Engineer: The target is a PadR-family transcription regulator protein, with this sequence: MRVTLGVAVVLRIFLDDVAQPRYGYELMQRTGFASGKLYPILARLEASGWLEGEFEAGDPATLGRPQRRWYRLTDHGVASARHELARLHAQLSPSPAPLRPQVGPA

The starting binder is a nanobody: EVQLVESGGGLVQPGGSLRLSCAASGFTISGNRIGWFRQAPGQEREFVAWIITILDFTYYSDSAKGRFTISRDNAKNTVYLQMNSLKPEDTGVYFCAKDIDGDFSPNGYFSWGQGTQVTVSS

A model of the two together, with the target as the first chain:
């Protein structure tokens, strides 16, 4: 799986406590990613076998709300995430590449 | 709306110090790569330092290493550049920039602040 900067940020949060499952809302708050950025990352990680997703226990009537889906790293995901973050850290180097300011309102 | 507002520039003697601030709004700095760049008159903008806040990955240009420190305050949504042992060649407009994409490409698009002037002169 290709590990972009956005993917690395998400993986770091899971690696802070591998046993702690996490909801998408928590991940949005901690990363600052909008749902349109975050959920494709989660989908790719799940499709690659790095994450597994699970609905919380209890039915909506007892909870008083819809069930949330939470995620955790698989054993394969933990090993892969640690490897890729170490590789990314080693690959980070100064890029004095000429900066080309974006033309337009962005 | 994404905005970056730099402050803390000024006139300082060689060997002095300044602390620049980059106040961000419209996004949370936590999941972003934010950097400092500078531009002297007649020159292209050059990289000074960057940080990926949640990863604690920092990087400095050769000219900044050992003298400048990039840091963050997530509660204030602000990134800082502490500049020590300033030299006349550090003179320029300092810009804060946010990487728009999560791509590691060095030529990615950036959102820029307006800049703050730093002048190092005896």
């Amino acid at each position: 799986m290709r590990v972009t900067l956005g993917v690395a940020v998400v993986l770091r949060i899971f690696l802070d406590d591998v046993a702690q499952p996490r909801y998408g809302y928590e991940l949005m708050q901690r990363t600052g990613f909008a749902s349109g950025k975050l959920y494709p990352i989660l989908a790719r990680l799940e499709a690659s076998g790095w994450l597994e997703g699970e609905f919380e226990a209890g039915d909506p009537a007892t909870l008083g709300r819809p069930q949330r889906r939470w995620y955790r790293l698989t054993d394969h995901g933990v090993a892969s995430a640690r490897h890729e973050l170490a590789r990314l850290h080693a690959q980070l180097s100064p890029s004095p590449a000429p900066l080309r300011p974006q033309v337009g309102p962005a | 709306e994404v905005q970056l507002v730099e402050s803390g520039g000024g006139l300082v003697q060689p060997g002095g110090s300044l602390r620049l601030s980059c106040a961000a709004s419209g996004f949370t700095i936590s999941g972003n790569r934010i950097g400092w760049f500078r531009q002297a008159p007649g020159q292209e903008r050059e990289f000074v330092a960057w940080i990926i806040t949640i990863l604690d990955f920092t990087y400095y240009s050769d000219s900044a290493k050992g003298r400048f420190t990039i840091s963050r305050d997530n509660a204030k949504n602000t990134v800082y550049l502490q500049m020590n042992s300033l030299k006349p060649e550090d003179t320029g407009v300092y810009f804060c920039a946010k990487d728009i994409d999560g791509d590691f490409s060095p030529n990615g698009y950036f959102s820029w602040g307006q800049g703050t002037q730093v002048t190092v002169s005896s």

What is the site like?

Analyst: The target's helices offer hydrophobic L5, V9, I13, L88 and L92, bordered by R12, K37 and H89. A proline-rich loop runs from P94 to P101. Numbering is sequential along each chain, not by an antibody scheme. All structures and binding effects here are computed, not measured.

Engineer: Can I order Y59→V/G102→D without worrying about losing binding?

Analyst: Yes, predicted binding holds about steady. The binder loses an aromatic ring in CDR2 and gains an acid in CDR3, but neither the mutant nor the start has a reliable placement on the target. The start remains the current lead.

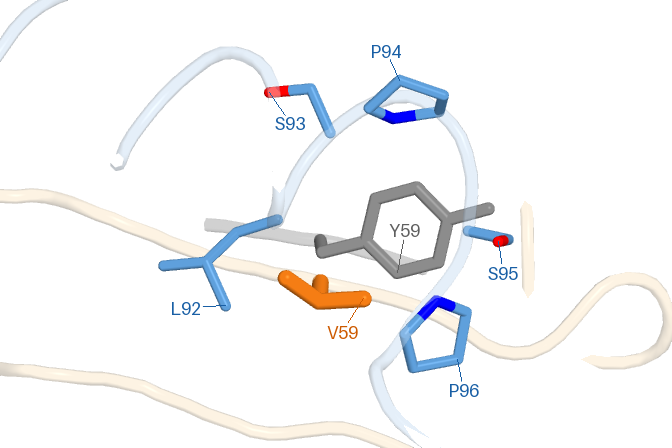
Binder Y59→V near target L92 to P96, with the old side chain gray, the new one orange and target residues blue. Throughout, dashed lines are the polar contacts of just the one model drawn; the text goes by what most predictions agree on, which may be fewer bonds.

Engineer: With G102→L/D103→S/N107→D/Y109→F, is binding tightened or loosened?

Analyst: Seemingly neither, in the prediction. CDR3 becomes more hydrophobic and its acid at 103 moves to 107, yet where the binder sits is still uncertain. The current lead stays.

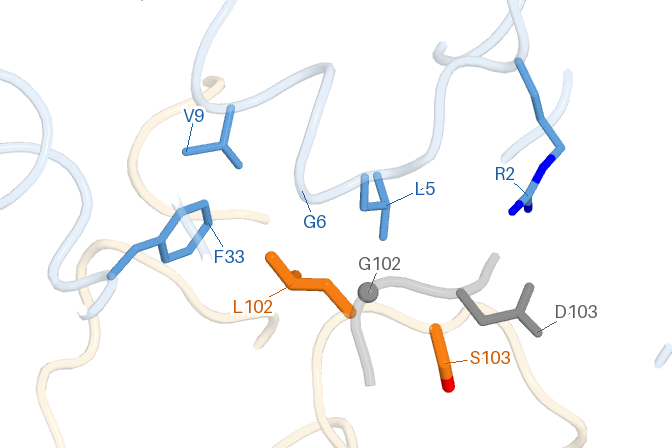
Binder G102→L/D103→S near target R2, L5, G6, V9 and F33.

Engineer: Does the G31→F/L55→V/F57→H/S111→K mutant hold on more tightly?

Analyst: Seemingly not; its predicted grip loosens. CDR1 gains a ring and CDR3 a charge, while CDR2 gives up hydrophobic surface. That loss may matter, but there are no dependable contacts to confirm it.

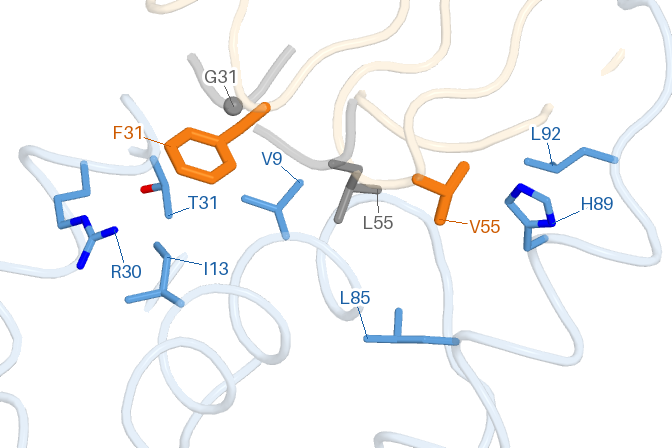
Binder G31→F/L55→V with target residues including V9, I13, T31 and L92.

Engineer: Does G31→S/W50→Q/F57→I/F110→L bind more tightly than the current lead?

Analyst: No, it is predicted to bind less tightly. Three binder aromatics go at once, possibly removing useful packing surface, though the placement is too uncertain to tell.

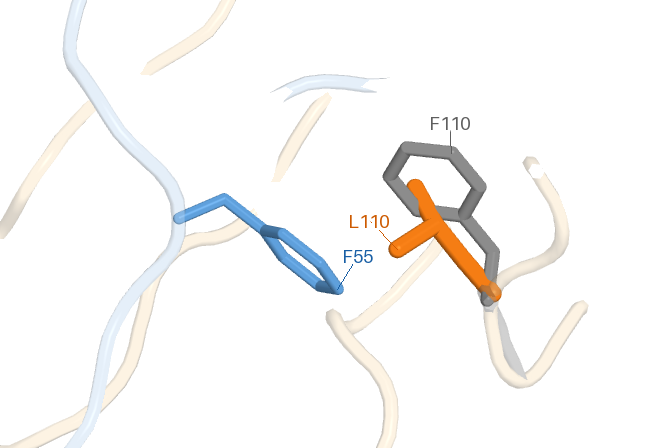
Binder F110→L near target F55, with the old binder laid onto the new pose.

Engineer: Is binding preserved, improved or reduced following F57→S/Y59→H/Y109→H?

Analyst: Reduced, as computed. Large aromatics in CDR2 and CDR3 become smaller, more polar residues. No trustworthy complex shows which mutation is responsible.

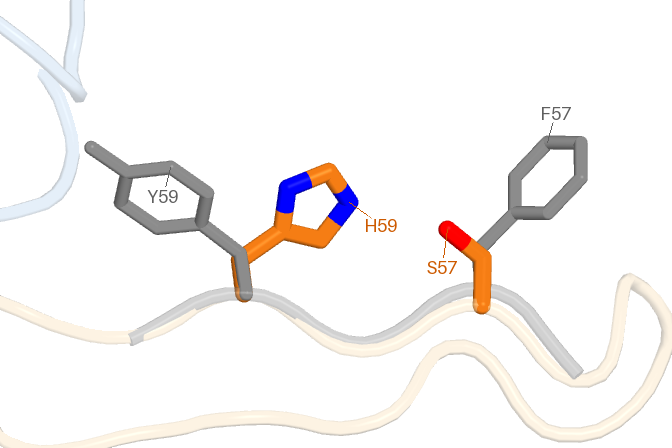
Binder F57→S/Y59→H, with the old binder laid onto the new pose and no target residue close enough to draw.

Engineer: Can I order R33→L/I54→F/F104→M without risking binding?

Analyst: No, predicted binding drops. The binder loses a positive charge in CDR1, gains a ring in CDR2 and trades one for a flexible chain in CDR3. Its contacts remain unresolved.

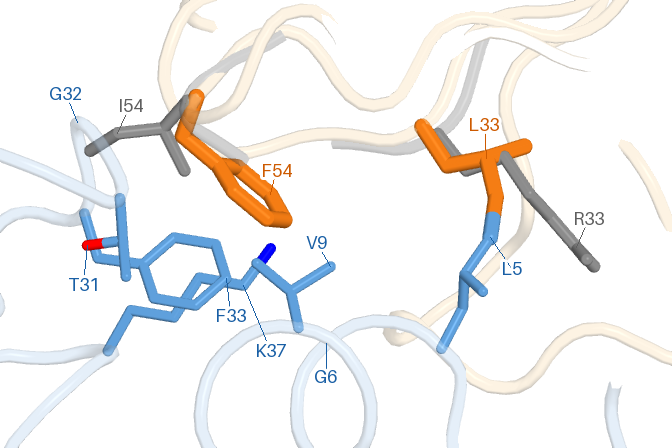
Binder R33→L/I54→F near target L5, V9, F33 and K37, with the old binder laid onto the new pose.

Engineer: With S30→R/F57→R, is binding tightened or loosened?

Analyst: Loosened, by the look of the prediction. Extra arginines may suit a site already bearing R12, R30 and K37 poorly, but that is an inference from charge alone.

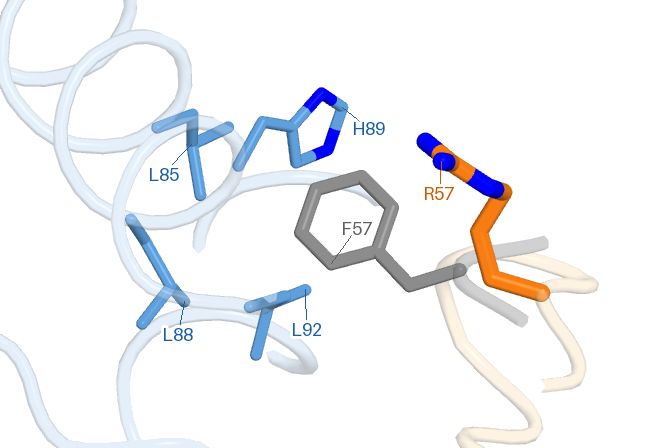
Binder F57→R near target L85, L88, H89 and L92.

Engineer: Does L55→W/D103→Q hold on to the target more tightly?

Analyst: Seemingly not; its modelled grip loosens. Tryptophan adds bulk to CDR2 and glutamine removes a charge from CDR3. Without a settled pose, the cause stays open.

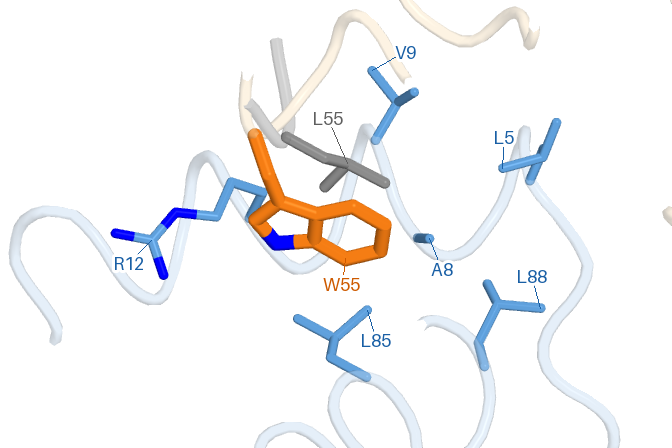
Binder L55→W near target L5, A8, V9, R12, L85 and L88.

Engineer: Does I34→V/Y59→H/G102→K/F104→L bind more tightly than the current lead?

Analyst: Yes, more tightly in the prediction, and it becomes the current lead. A credible pose emerges. Binder L104 rests against target L5, L88 and L92, a natural match of aliphatic side chains. Binder H59 lies against target S93 and hydrogen-bonds to its backbone. Binder K102 only grazes target T4 and L5, and V34 makes no lasting contact. L104 and H59 are plausible contributors, but neither is isolated, and H59 also appears in an earlier mutant that fares worse.

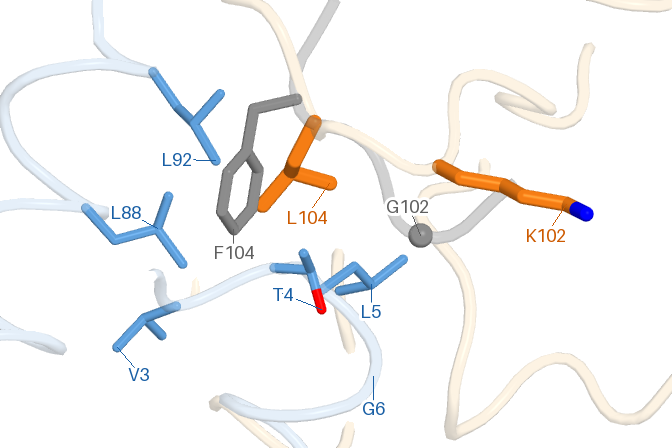
Binder G102→K/F104→L near target V3 to G6, L88 and L92.

Engineer: Is binding preserved, improved or reduced following F57→L/N107→M/F110→V?

Analyst: Preserved, as modelled, though in a different pose. Binder L57 keeps the phenylalanine's contacts with target L88 and H89 and adds L92. Binder 107 loses its faint touch on target S95 to A97, and 110 leaves P96. Gains and losses may cancel; the mutations are not carried forward.

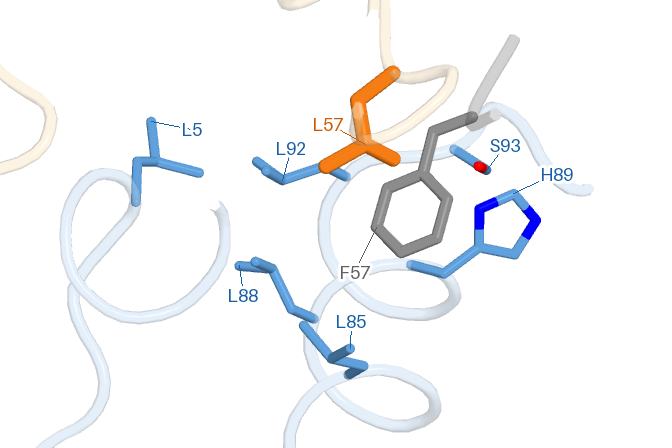
Binder F57→L with target residues including L88, H89 and L92.

Engineer: Can I order I100→S/Y109→F without worrying about losing binding?

Analyst: Yes, binding is expected to improve, and this becomes the current lead. Both old side chains lean on target V103. In the shifted pose, binder S100 has no steady partner, while F109 meets target P96, a favorable pairing of aromatic and proline rings. Elsewhere, binder T28 reaches target G32, binder S30 hydrogen-bonds to the backbone of target R30, and binder E44 meets target P98. Binder F57 parts from target L88, and L104 from L92. The benefit may come from the overall reseating.

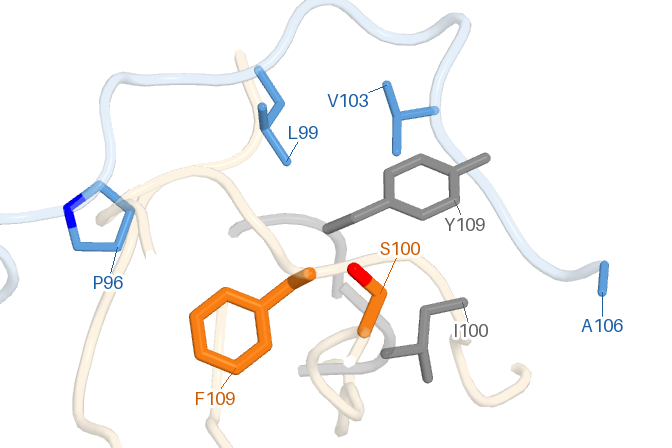
Binder I100→S/Y109→F near target P96, L99, V103 and A106.

Engineer: With N32→G/K102→T/P106→A, is binding tightened or loosened?

Analyst: Loosened greatly, the prediction says. Binder P106 nestles against target P94 and P96, whereas alanine merely brushes L99. Binder 102 loses its backbone hydrogen bond to target R2, and 32 its light touch on L5. As the pose shifts, binder H59 gains target P94, but framework E44 and R45 let go of target L99. Losing proline's rigidity and adding a glycine may leave the loops less well positioned.

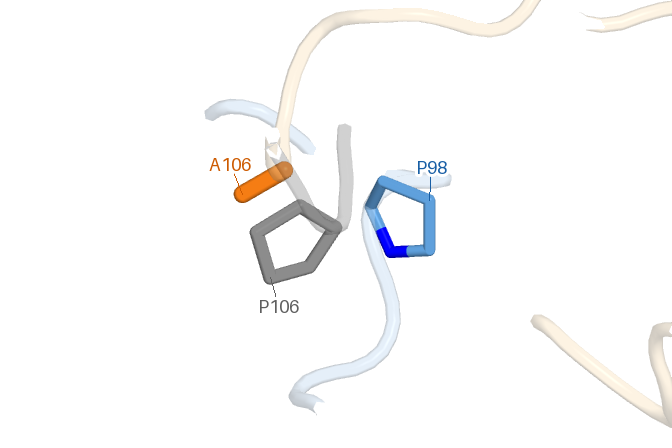
Binder P106→A near target P98, with the old binder laid onto the new pose.

Engineer: Does N32→Y/F57→N/L104→T/N107→M hold on more tightly?

Analyst: Seemingly not; its predicted grip loosens sharply. Small, polar threonine at binder 104 loses leucine's packing with target T4, L5 and L88, and its backbone bond moves from Q91 to R2. Binder M107 touches target L92 but lacks asparagine's hydrogen bond to the A97 backbone. The pose shifts, costing framework contacts with target P96, P98 and L99. New contacts, including binder Y32 against target F33 and K37 and a hydrogen bond from binder N57 to target H89, apparently do not compensate.

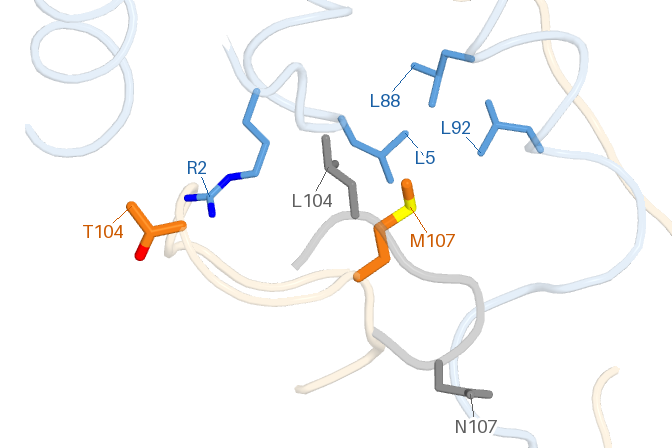
Binder L104→T/N107→M near target R2, L5, L88 and L92, with the old binder laid onto the new pose.

Engineer: Does D103→T/L104→F bind more tightly than the current lead?

Analyst: No, less tightly, as computed. Binder 103 has no stable contact either way. Phenylalanine at 104 keeps target L5 and adds L92, but loses T4, L88 and the backbone bond to Q91. The binder shifts toward target L85, L88 and H89 and away from R30, G32 and P98. The bulkier ring may seat it less well than leucine does.

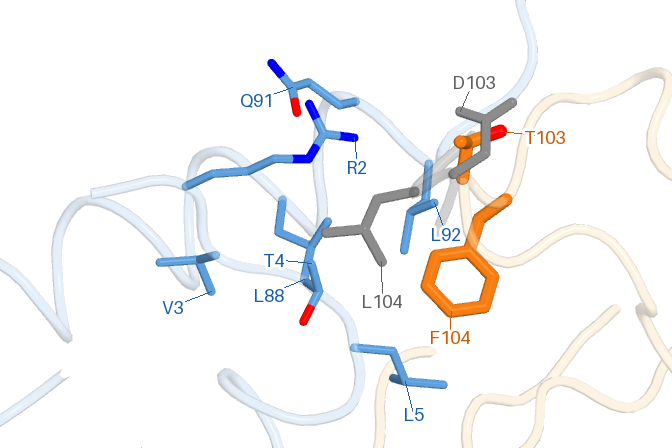
Binder D103→T/L104→F with target residues including T4, L5, L88, Q91 and L92.

Engineer: Is binding preserved, improved or reduced following T53→I/D56→G/D103→S?

Analyst: Greatly improved in the prediction, making this the current lead. None of these binder positions touches the target steadily before or after, so contacts do not explain it. Removing two acids changes the charge, and glycine might ease the CDR2 turn beside I54 and L55, but these are guesses. D103→S also appears earlier, with other partners, and brings no gain there.

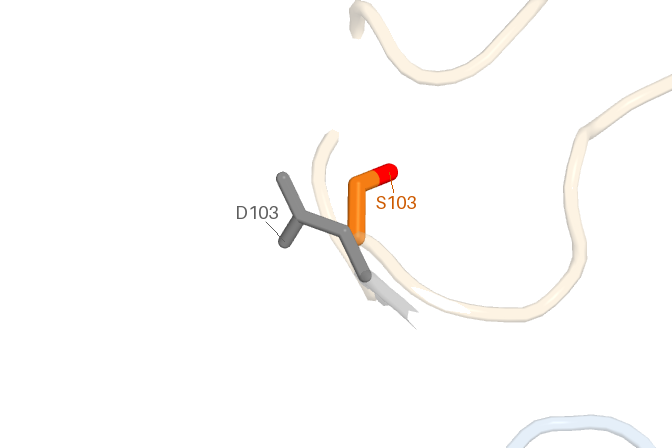
Binder D103→S, with no target residue close enough to draw.

Engineer: Can I order W50→R/F57→L/D101→E and expect to keep binding?

Analyst: No, predicted binding drops steeply, and the mutant cannot be placed reliably. In the current lead, binder W50 spans target L92 and P96, F57 lies against target H89, and D101 forms a salt bridge with target K37. Arginine brings charge to a hydrophobic spot, while glutamate keeps the acid but lengthens its reach. Since L57 is tolerated in an earlier mutant, R50 seems the likeliest cause, though it is not tested alone.

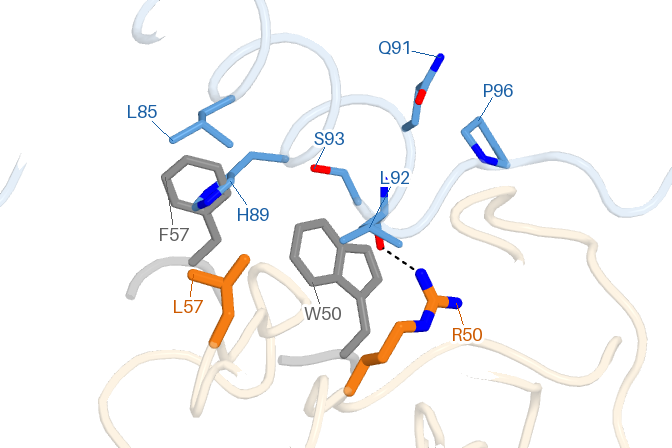
Binder W50→R/F57→L with target residues including H89, L92 and P96.

Engineer: With L55→Y/S105→L/N107→S, is binding tightened or loosened?

Analyst: Much loosened, by the look of the prediction, with no dependable pose left. Binder L55 fits against target A8, V9 and R12, where tyrosine may be too large. Binder S105 just skims target L92, so leucine could crowd it, and serine at 107 may be too short to keep asparagine's bond to the target A97 backbone.

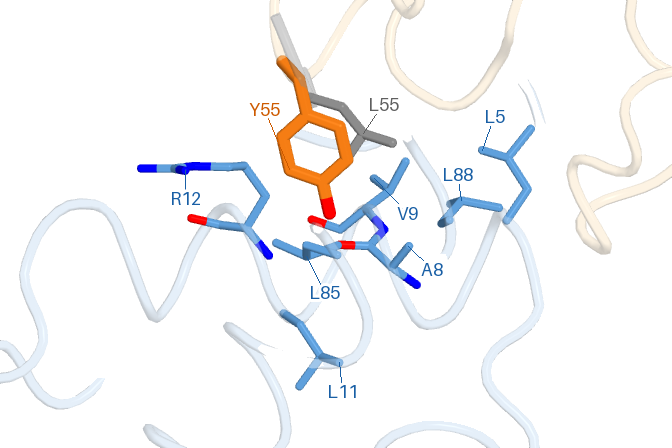
Binder L55→Y near target residues including A8, V9 and R12, with the mutant laid onto the earlier pose.

Engineer: Does R33→W/I54→S/P106→L hold on more tightly?

Analyst: Seemingly not; its computed grip is far weaker and its placement uncertain. Binder I54 sits among target V9, R12, I13 and T31, a largely nonpolar surface that serine would cover poorly. Binder P106 offers its rigid ring to target P94, which leucine may not reproduce. Binder R33 only brushes target L5 and L92, and a broad tryptophan might not fit there.

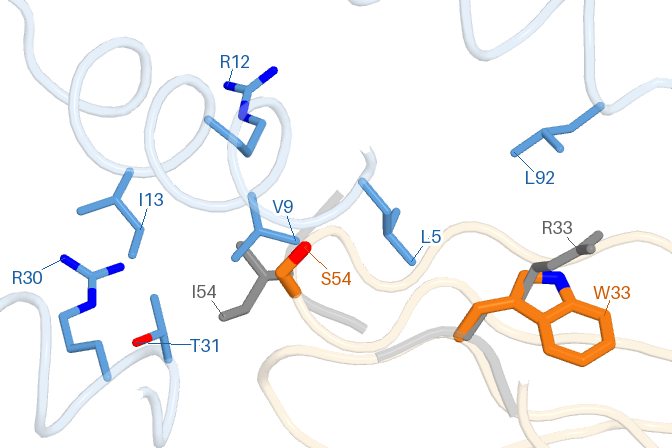
Binder R33→W/I54→S near target L5, V9, I13 and T31, among others, with the mutant laid onto the earlier pose.

Engineer: Does D101→I/L104→I/P106→A bind more tightly than the current lead?

Analyst: No, far less tightly, as predicted. Binder 101 trades its salt bridge with target K37 for glancing contact with L5 and V9. Binder I104 keeps target L5 but loses T4 and the backbone bond to Q91, and A106 no longer reaches target P94. The pose slides toward target L85, L88 and H89, giving up contacts at R30, G32 and P96. A similar slide accompanies F104, suggesting that side-chain shape at 104 helps set the pose.

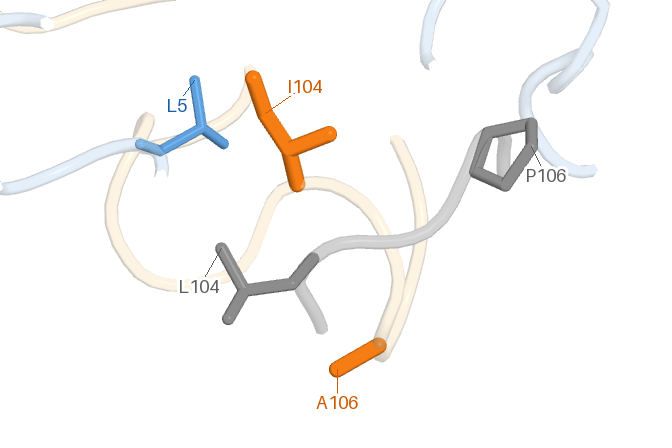
Binder L104→I/P106→A near target L5, with the old binder laid onto the new pose.

Engineer: Which design is best overall?

Analyst: The one combining I34→V/Y59→H/G102→K/F104→L, I100→S/Y109→F and T53→I/D56→G/D103→S. It is predicted to bind far better than the start, with moderate confidence in its interface. Its sequence is: EVQLVESGGGLVQPGGSLRLSCAASGFTISGNRVGWFRQAPGQEREFVAWIIIILGFTHYSDSAKGRFTISRDNAKNTVYLQMNSLKPEDTGVYFCAKDSDKSLSPNGFFSWGQGTQVTVSS

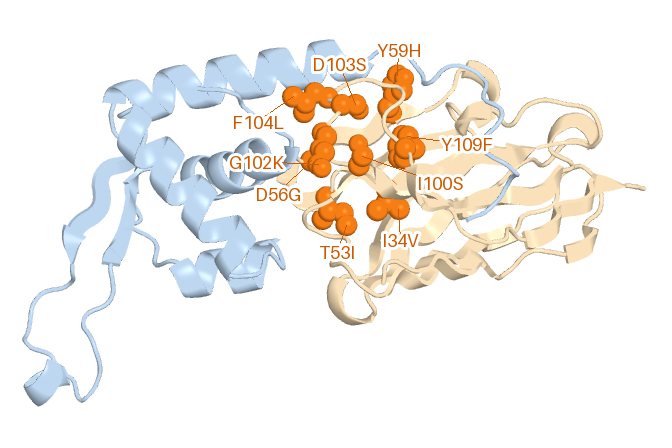
The final complex, with the target pale blue, the binder pale orange and side chains that differ from the start as orange spheres.

Engineer: What does this target want from a binder?

Analyst: The predictions favor aliphatic side chains against the helices: binder I52 and L104 on target L5, and binder I54 and L55 around target V9 and R12. Along the proline-rich loop they favor rings, with binder F37, F47, W50 and F109 around target P96, binder P106 on target P94, and binder W112 on target L99.

They also favor well-placed polar anchors: binder D101 opposite target K37, and binder S30, H59 and N107 hydrogen-bonding to the target backbone at R30, S93 and A97. Framework R45 pairs backbone to backbone with target L99. Away from direct contact, the favored design has small, uncharged residues at binder 56, 100 and 103.

The things to avoid, judging from the mutants that fare worse, are polar replacements at binder 50, 54 or 57, large aromatics at 55, and giving up D101, L104 or P106. Every mutant carries several mutations, so each of these single-position preferences remains an inference.